The target was the catalytic portion of a bacterial lytic transglycosylase, a type of enzyme that cleaves cell-wall peptidoglycan. Its binding site was formed mainly by helices and neighbouring loops, and the binder was a nanobody (VHH) of 117 residues.

Target sequence: MDQRFSQSNRRCRRVMLASVLVTLLSGVGAGGRDEPILAWGKKVSPEFKARIVEIARDLKADPDHLMAAIAFETAETFRPDIKNAAGSGATGLIQFMPATARSLGTTTEALAAMSAVEQLTYVHKYLAPYRGKLNEVEDLYMSILWPRAVGKEPEYVLFTQGTRAYDQNKGLDSNRDGKITKREAGSKVRAKLEKGRTPAWRG

Starting nanobody sequence: QWQLVESGGGLVQAGGSLRLSCTASGFDVSDFVIGWYRQTAGNEREWVAFIHEVFPPVYADSVKGRFTISRDNAKNTVYLQMNSLKPEDTAVYYCAAEPQRLKFTSWGQGTPVTVSS

In silico complex, binder last:
């Protein structure tokens, strides 16, 4: 029975409309709402940016760091259906692996069928265990690459020569000492952060 | 070196139980998605169950309610408790670790399970 709701809605709607109209009309100009300005913001919709800001606030992380990580993982396309060329099954905004997707309650096939905005729900779910621990862009990237390195110093060793993880990431060993550090592994994502903050991409 | 070693397979009668173990070395089982696949002759490997440090375990529909995955971080070991076994559960069972960004899966050698009528 919603007849009372309809009648009270008429009075409440007038009050709410007047309040909303006064707020909108008295805002700080045509763009009075503060649309976020983010690294890589020109590559995505306003709705995507709003969700990134909400997610980053919950995680206590810089929204630009999240944009930079997604830029790195998607080759700057921000496509929710981008797949790893090597056939690993890695899919989407943070290149979800198949078992990871299942652990989050979805599949890589379902993730690829989502809009980018919808997929951010799963990006959020993946990162939630690291809430408050994502202080640097390298930390955010470590949560994806090597979670035990989150919060460690830049010289922390991730992979050493003689392991499959080192061999598949050997190109990151920039000083060729047989060790890949957090700084070395994070350097590409930091470069994406810097690029995304330039006028060409910032928005 | 990343290694995964399975144990606990064998021959069991239908309706019986087995517990498979997967012990990891070179990494901590709590850092990644760890789980089980199985493979029958002439078929692709199929997922069975996965466990993550903070997310609830997940199961394939064919085993839900009969199998339980668990983890002992102190022993760096993941277990698959298989109850109410059926002949169609006969397969080679593989432990697998899936690091997210490294884009590979690390596999054990497999442990055969045979469920007889």
């Amino acid at each position: 029975m919603d007849q009372r709701f309809s009648q009270s809605n008429r009075r409440c709607r007038r009050v709410m409309l007047a309040s909303v109209l006064v707020t909108l009309l008295s805002g700080v100009g045509a763009g009075g709402r503060d649309e976020p300005i983010l690294a890589w913001g020109k590559k995505v919709s306003p709705e995507f940016k709003a969700r990134i800001v909400e997610i980053a606030r919950d995680l206590k992380a810089d929204p630009d760091h999240l944009m930079a990580a997604i830029a790195f993982e998607t080759a700057e396309t921000f496509r929710p259906d981008i797949k790893n060329a090597a056939g690993s099954g890695a899919t989407g905004l943070i290149q979800f692996m198949p078992a990871t997707a299942r652990s989050l309650g979805t599949t890589t096939e379902a993730l690829a069928a989502m809009s980018a905005v919808e997929q951010l729900t799963y990006v959020h779910k993946y990162l939630a265990p690291y809430r408050g621990k994502l202080n640097e862009v390298e930390d955010l990237y470590m949560s994806i690459l090597w979670p035990r390195a989150v919060g460690k110093e830049p010289e922390y060793v991730l992979f050493t020569q003689g392991t499959r993880a080192y061999d598949q990431n050997k190109g990151l060993d920039s000083n060729r000492d047989g060790k890949i550090t957090k700084r070395e592994a994070g350097s590409k994502v930091r470069a994406k952060l810097e690029k995304g903050r330039t006028p060409a991409w910032r928005g | 070196q990343w290694q995964l070693v399975e144990s606990g397979g064998g021959l069991v009668q239908a309706g019986g139980s087995l517990r498979l173990s997967c012990t990891a070395s070179g990494f901590d089982v709590s850092d990644f998605v760890i789980g089980w696949y199985r493979q029958t002759a002439g078929n692709e490997r199929e997922w069975v169950a996965f466990i993550h440090e903070v997310f609830p375990p997940v199961y394939a529909d064919s085993v839900k309610g009969r199998f339980t995955i668990s983890r002992d971080n102190a022993k760096n070991t993941v277990y698959l408790q298989m109850n109410s076994l059926k002949p169609e559960d006969t397969a080679v069972y593989y432990c697998a670790a899936e690091p997210q960004r490294l884009k590979f899966t690390s596999w054990g050698q497999g442990t055969p399970v045979t469920v007889s009528s």

All structures and effects came from computation, not from experiment. Each step was made from, and compared with, the best design so far, called the baseline. Numbering is sequential along each chain and follows no antibody scheme.

Step 1 put valine in place of Phe55 in the binder's CDR2 and methionine in place of Glu98 in CDR3. Phe55 had rested against target Ser103, Leu104, Lys125 and Pro129. Glu98 had lain along target Met97, Pro98 and Ala99, hydrogen bonding to the backbone of Ala99 and Thr100 and to the Thr100 side chain. The resulting complex was predicted to be far looser than with the baseline. No reliable binding pose emerged, and the loss could not be divided between the two mutations.

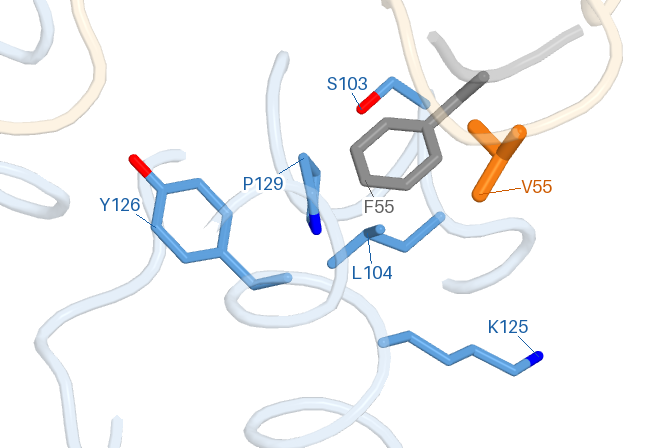
Valine (orange) in place of binder Phe55 (gray), with target residues including Leu104, Lys125 and Pro129 in blue. Only one of the repeated predictions is pictured each time, with dashes for its possible hydrogen bonds; the text follows the consensus of the predictions, so the two can differ.

Step 2 put lysine in place of Val33, a CDR1 residue that sat against target Ala99, Thr100 and Ser103. Computed binding showed a large loss relative to the baseline. The variant could not be placed with confidence, perhaps because a long, charged side chain did not fit a space suited to valine.

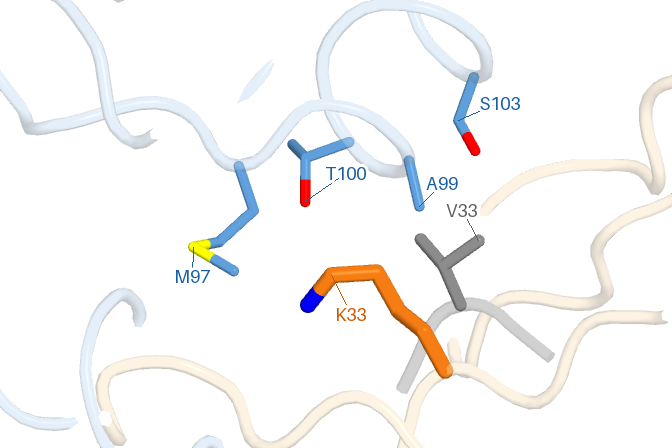
Lysine in place of binder Val33, near target Ala99, Thr100 and Ser103.

Step 3 combined leucine in place of the same Val33 with tyrosine in place of Phe32, its CDR1 neighbour, which touched target Trp146 and Pro147. In predicted binding, this variant fell far short of the baseline. Its pose was also uncertain. Crowding at position 33 would fit both this step and the previous one, although the tyrosine may have contributed.

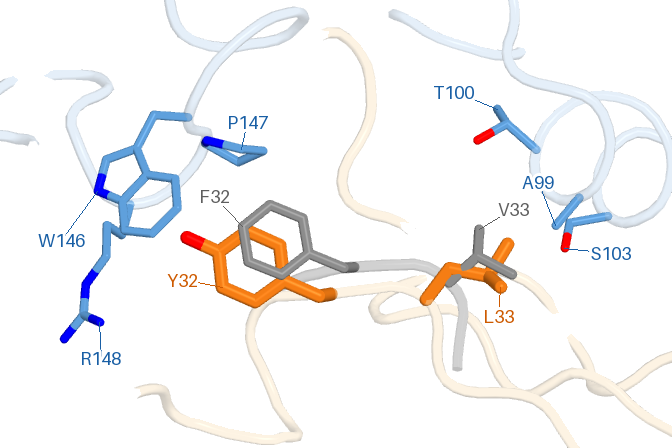
Leucine in place of binder Val33 and tyrosine in place of Phe32, near target Ala99, Thr100, Trp146 and Pro147.

Step 4 tried leucine in place of Phe55 alone, removing the binder's ring from target Leu104, Pro129 and their neighbours. This form was expected to grip the target far less tightly. No dependable pose was found. Since leucine is also hydrophobic, the reach or flat shape of phenylalanine probably mattered.

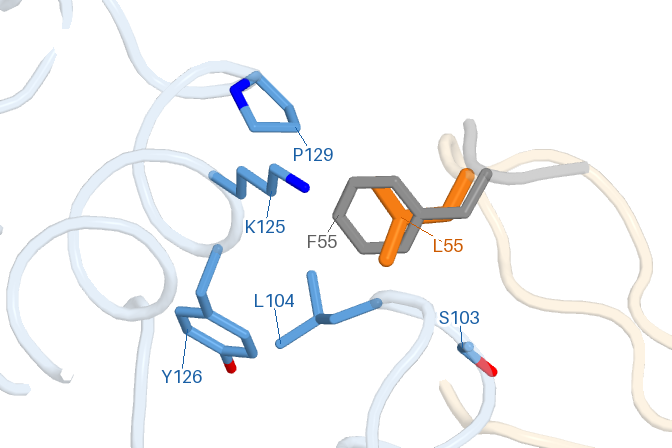
Leucine in place of binder Phe55, near target Leu104, Tyr126 and Pro129.

Step 5 put methionine in place of both Asp31 in CDR1, which formed a salt bridge with target Arg148, and Glu98, the binder's hydrogen-bond partner for target Ala99 and Thr100. The modelled complex was looser than with the baseline. Met31 lay against target Trp146 and Arg148, while Met98 touched only Ala99. Nonpolar contact was probably a poor exchange for the lost polar bonds, though neither mutation was tested alone.

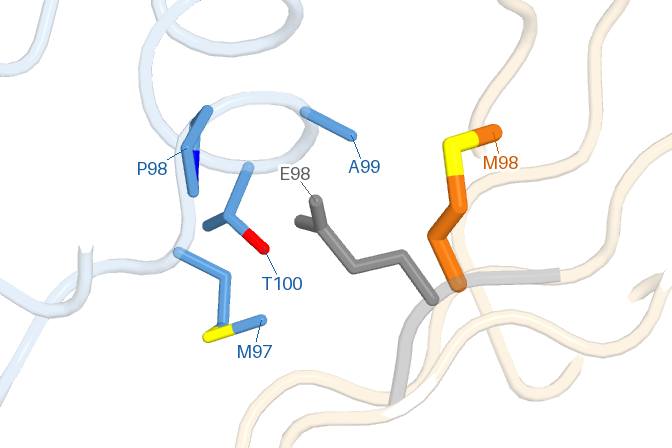
Methionine in place of binder Glu98, beside target Met97, Pro98, Ala99 and Thr100.

Step 6 put tyrosine in place of Val58, a CDR2 residue in contact with target Arg102 and Ser103. The prediction for binding was a large loss against the baseline. Without a trustworthy pose the cause stayed uncertain, but the ring may have been too bulky to lie against this target helix.

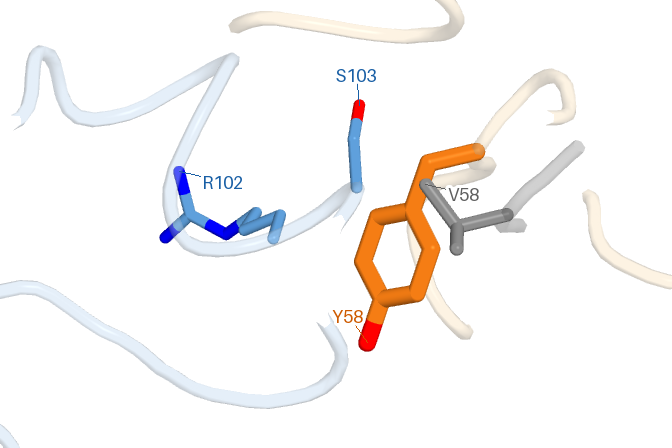
Tyrosine in place of binder Val58, beside target Arg102 and Ser103.

Step 7 put tyrosine in place of Phe104, which extended from CDR3 to target Arg164 and Gln168. The variant's computed binding paralleled that of the baseline. Tyrosine kept both partners, suggesting that the added hydroxyl was tolerated but offered little, and the mutation was not retained.

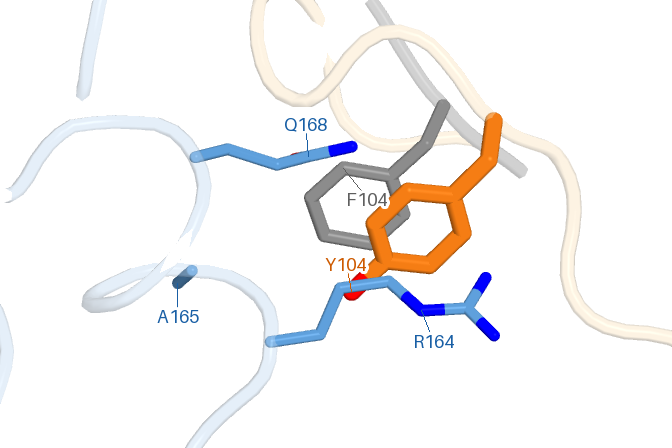
Tyrosine in place of binder Phe104, near target Arg164, Ala165 and Gln168.

Step 8 put glycine in place of Lys103, a CDR3 residue lying among target Asn84, Ala90, Gln95 and Met97. This form was predicted to grip about as tightly as the baseline, which stayed unchanged. Glycine only grazed target Gln168, while binder Phe104 gained contact with target Ala165. The lysine's contacts were apparently dispensable.

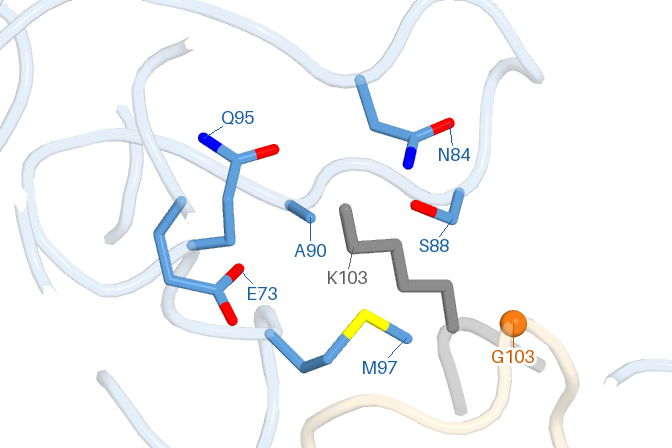
Glycine in place of binder Lys103, near target Asn84, Ala90, Gln95 and Met97.

Step 9 paired arginine in place of Phe55, the ring by target Leu104 and Pro129, with histidine in place of Arg101 in CDR3. Arg101 had touched target Phe72, Tyr141, Ile144 and Leu145, with a salt bridge to Glu73 and hydrogen bonds to Tyr141 and the Ile144 backbone. The complex was expected to be looser than with the baseline. The binder shifted, leaving His101 against target Leu145 alone, while Arg55 met target Leu104 and Tyr126 and hydrogen bonded to Ser103 and the Tyr126 backbone. Losing Phe55 was a plausible cause given step 4, but the histidine's share was unknown.

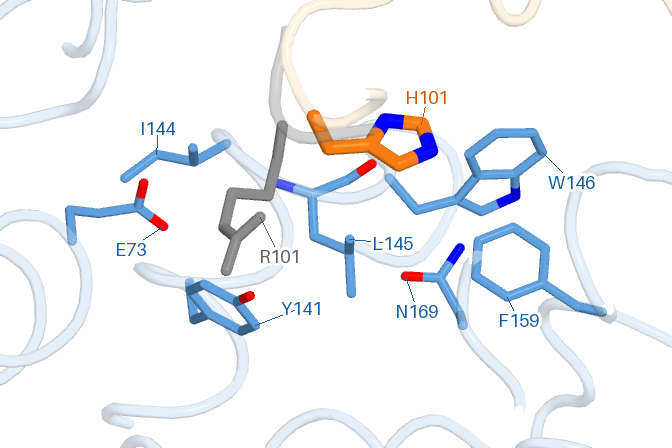
Histidine in place of binder Arg101, near target Glu73, Tyr141, Ile144 and Leu145.

Step 10 put tryptophan in place of Phe50, a CDR2 residue covering target Ala99 and Arg102. Modelled binding showed a loss relative to the baseline. Tryptophan kept only Ala99, and binder Glu98 lost its hydrogen bonds to target Thr100. The larger ring may have disturbed this nearby polar anchor.

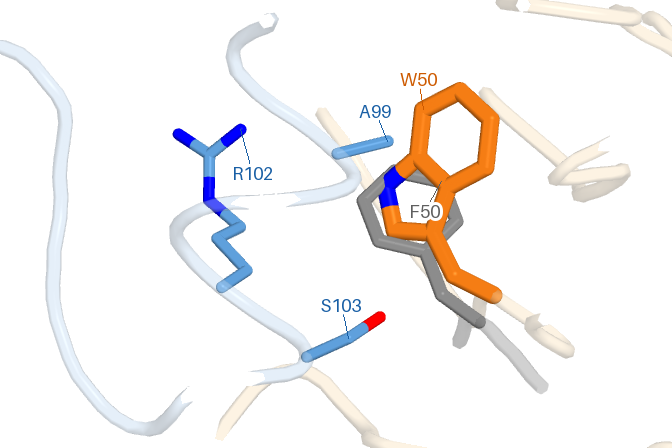
Tryptophan in place of binder Phe50, near target Ala99, Arg102 and Ser103.

Step 11 put serine in place of Pro99, a CDR3 residue that only brushed target Met97. In predicted binding the variant outperformed the baseline, and it became the new baseline. Serine made equally little contact, but its surroundings changed. Binder Trp2 reached target Ala165, binder Lys103 hydrogen bonded to the target Gln95 backbone, and binder Arg101 gained target Trp146 while losing its salt bridge to Glu73. Removing proline's backbone constraint may have let the loop settle more favorably.

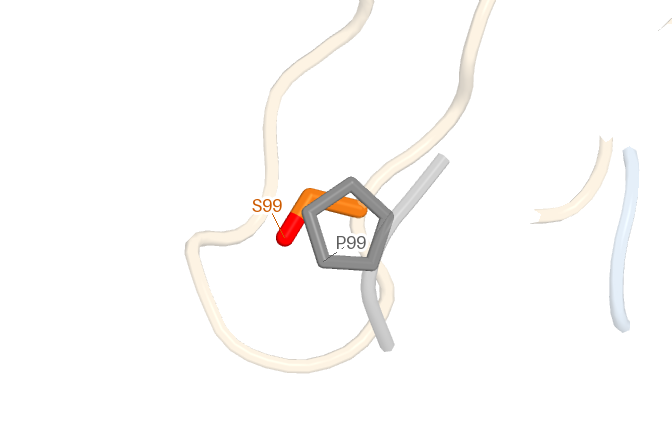
Serine in place of binder Pro99, with no target residue close enough to be drawn.

Step 12 put serine in place of Leu102, a CDR3 residue that now rested on target Ala165. This form was computed to hold the target about as tightly as the baseline and was not kept. Serine made only marginal contact with target Gln168, so the leucine's hydrophobic contact seemed to contribute little.

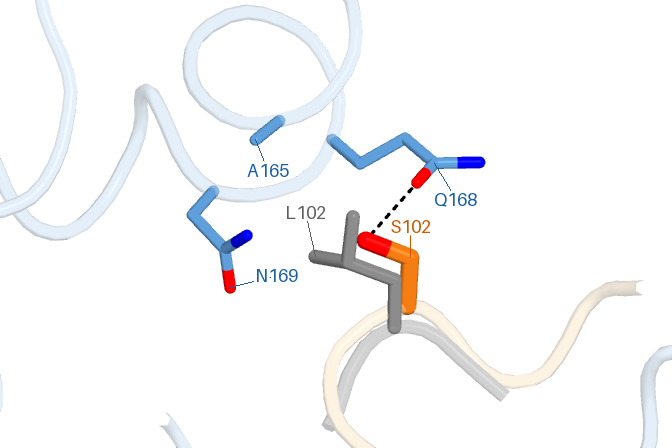
Serine in place of binder Leu102, near target Ala165, Gln168 and Asn169.

Step 13 combined glycine in place of Lys103 with isoleucine in place of Phe104. In this baseline the lysine formed a salt bridge with target Glu73 and contacted Gln95 and Met97, while the phenylalanine lay on target Arg164 and Gln168. The predicted complex was about as tight as with the baseline, which was retained. Glycine only skimmed target Met97 and isoleucine had no stable partner. New contacts from binder Asp31 and Phe32 to target Trp146 may have compensated.

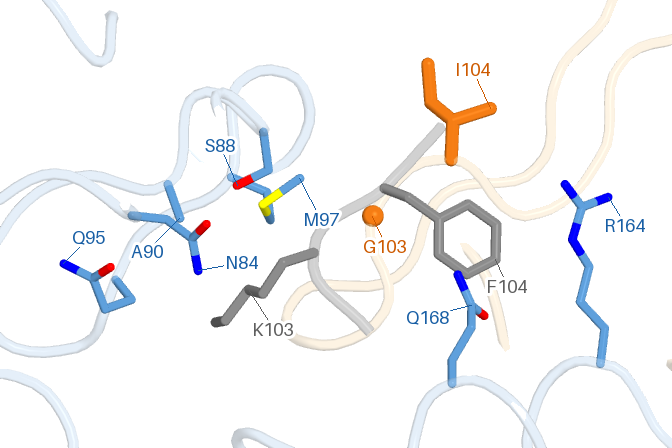
Glycine in place of binder Lys103 and isoleucine in place of Phe104, near target Gln95, Met97, Arg164 and Gln168.

Step 14 put phenylalanine in place of Leu102, which touched target Ala165, and leucine in place of Phe104, which touched target Arg164 and Gln168. Computed binding was on a par with the baseline, and neither mutation was carried forward. Phe102 covered target Ala165 and Gln168, whereas Leu104 made only glancing contacts. This stretch of CDR3 again appeared permissive.

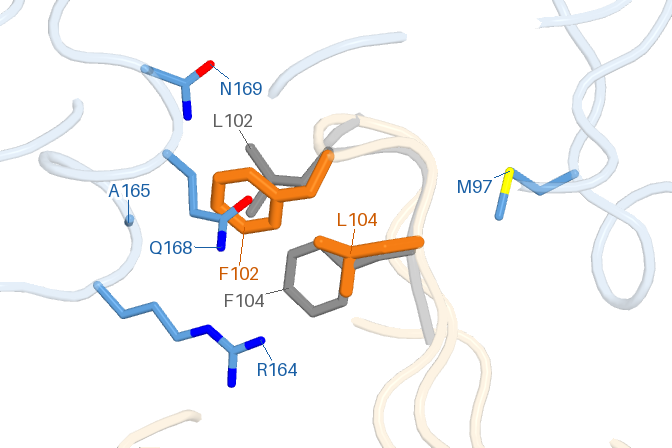
Phenylalanine in place of binder Leu102 and leucine in place of Phe104, near target Arg164, Ala165 and Gln168.

Step 15 put methionine in place of Ile34 in CDR1 and lysine in place of Gln100 in CDR3. Ile34 had no lasting target contact. Gln100 had hydrogen bonded to the backbone of target Ile94, Gln95 and Met97 and touched Phe96, Thr100 and Tyr126. The variant's modelled binding outperformed the baseline, and both mutations were carried forward. Lys100 formed a salt bridge with target Glu73 and lay against Gln95, Met97 and Ile144, while binder Lys103 lost its own bridge to Glu73. Met34 still had no steady partner on the target. The new charge pairing may have helped, but an indirect effect of methionine could not be excluded.

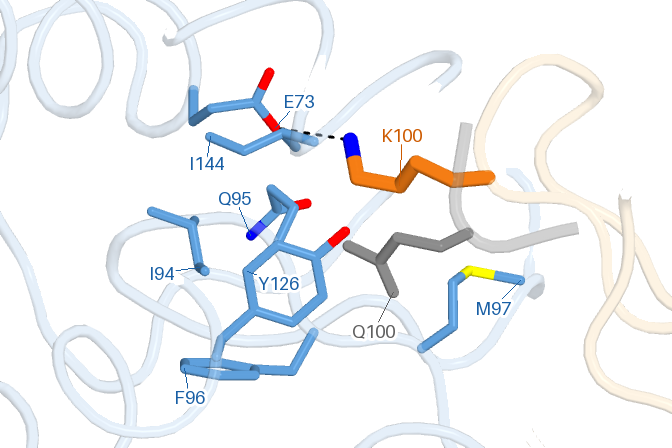
Lysine in place of binder Gln100, near target Glu73, Gln95, Met97 and Ile144.

Step 16 put glycine in place of Arg101, which by then lay against target Leu145, Trp146 and Phe159. This form was predicted to grip the target more tightly and became the baseline. Glycine scarcely reached target Ile144 and Leu145, but binder Trp2 and Phe32 regained target Ala165 and Trp146, respectively. Binder Lys100 gained target Ile94 and lost its bridge to Glu73, so that particular pairing seemed inessential. Shedding a bulky side chain and freeing the backbone may have helped the surrounding residues fit.

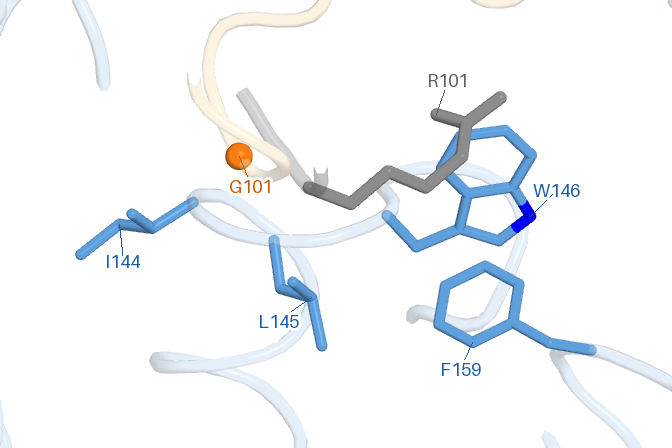
Glycine in place of binder Arg101, near target Ile144, Leu145, Trp146 and Phe159.

The best design overall carried methionine in place of Ile34, serine in place of Pro99, lysine in place of Gln100 and glycine in place of Arg101. Its predicted binding was far better than that of the starting nanobody, and its interface was modelled with confidence.

Final nanobody sequence: QWQLVESGGGLVQAGGSLRLSCTASGFDVSDFVMGWYRQTAGNEREWVAFIHEVFPPVYADSVKGRFTISRDNAKNTVYLQMNSLKPEDTAVYYCAAESKGLKFTSWGQGTPVTVSS

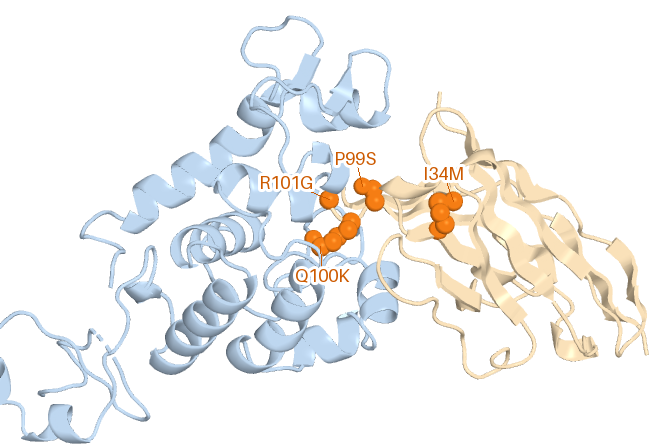
The whole final complex, with the target pale blue, the binder pale orange and the side chains that differ from the start as orange spheres.

Overall, the predictions favored a close fit to the target stretch from Ala99 to Leu104. On the binder, that meant compact valines at 33 and 58, phenylalanines at 50 and 55, and probably glutamate at 98 to hydrogen bond with target Ala99 and Thr100. Binder Asp28 and Asp31 paired with target Arg148 in both the starting and final designs, though neither was tested alone. In CDR3, the predictions favored serine at 99 and glycine at 101, flanking a lysine at 100 that reached target Ile94, Met97 and Tyr126 and was assessed only together with binder Met34. Binder positions 102 to 104 accepted varied side chains. The changes to avoid were added bulk at 33, 50 or 58, loss of the aromatic ring at 55 and, less certainly, a nonpolar residue at 98.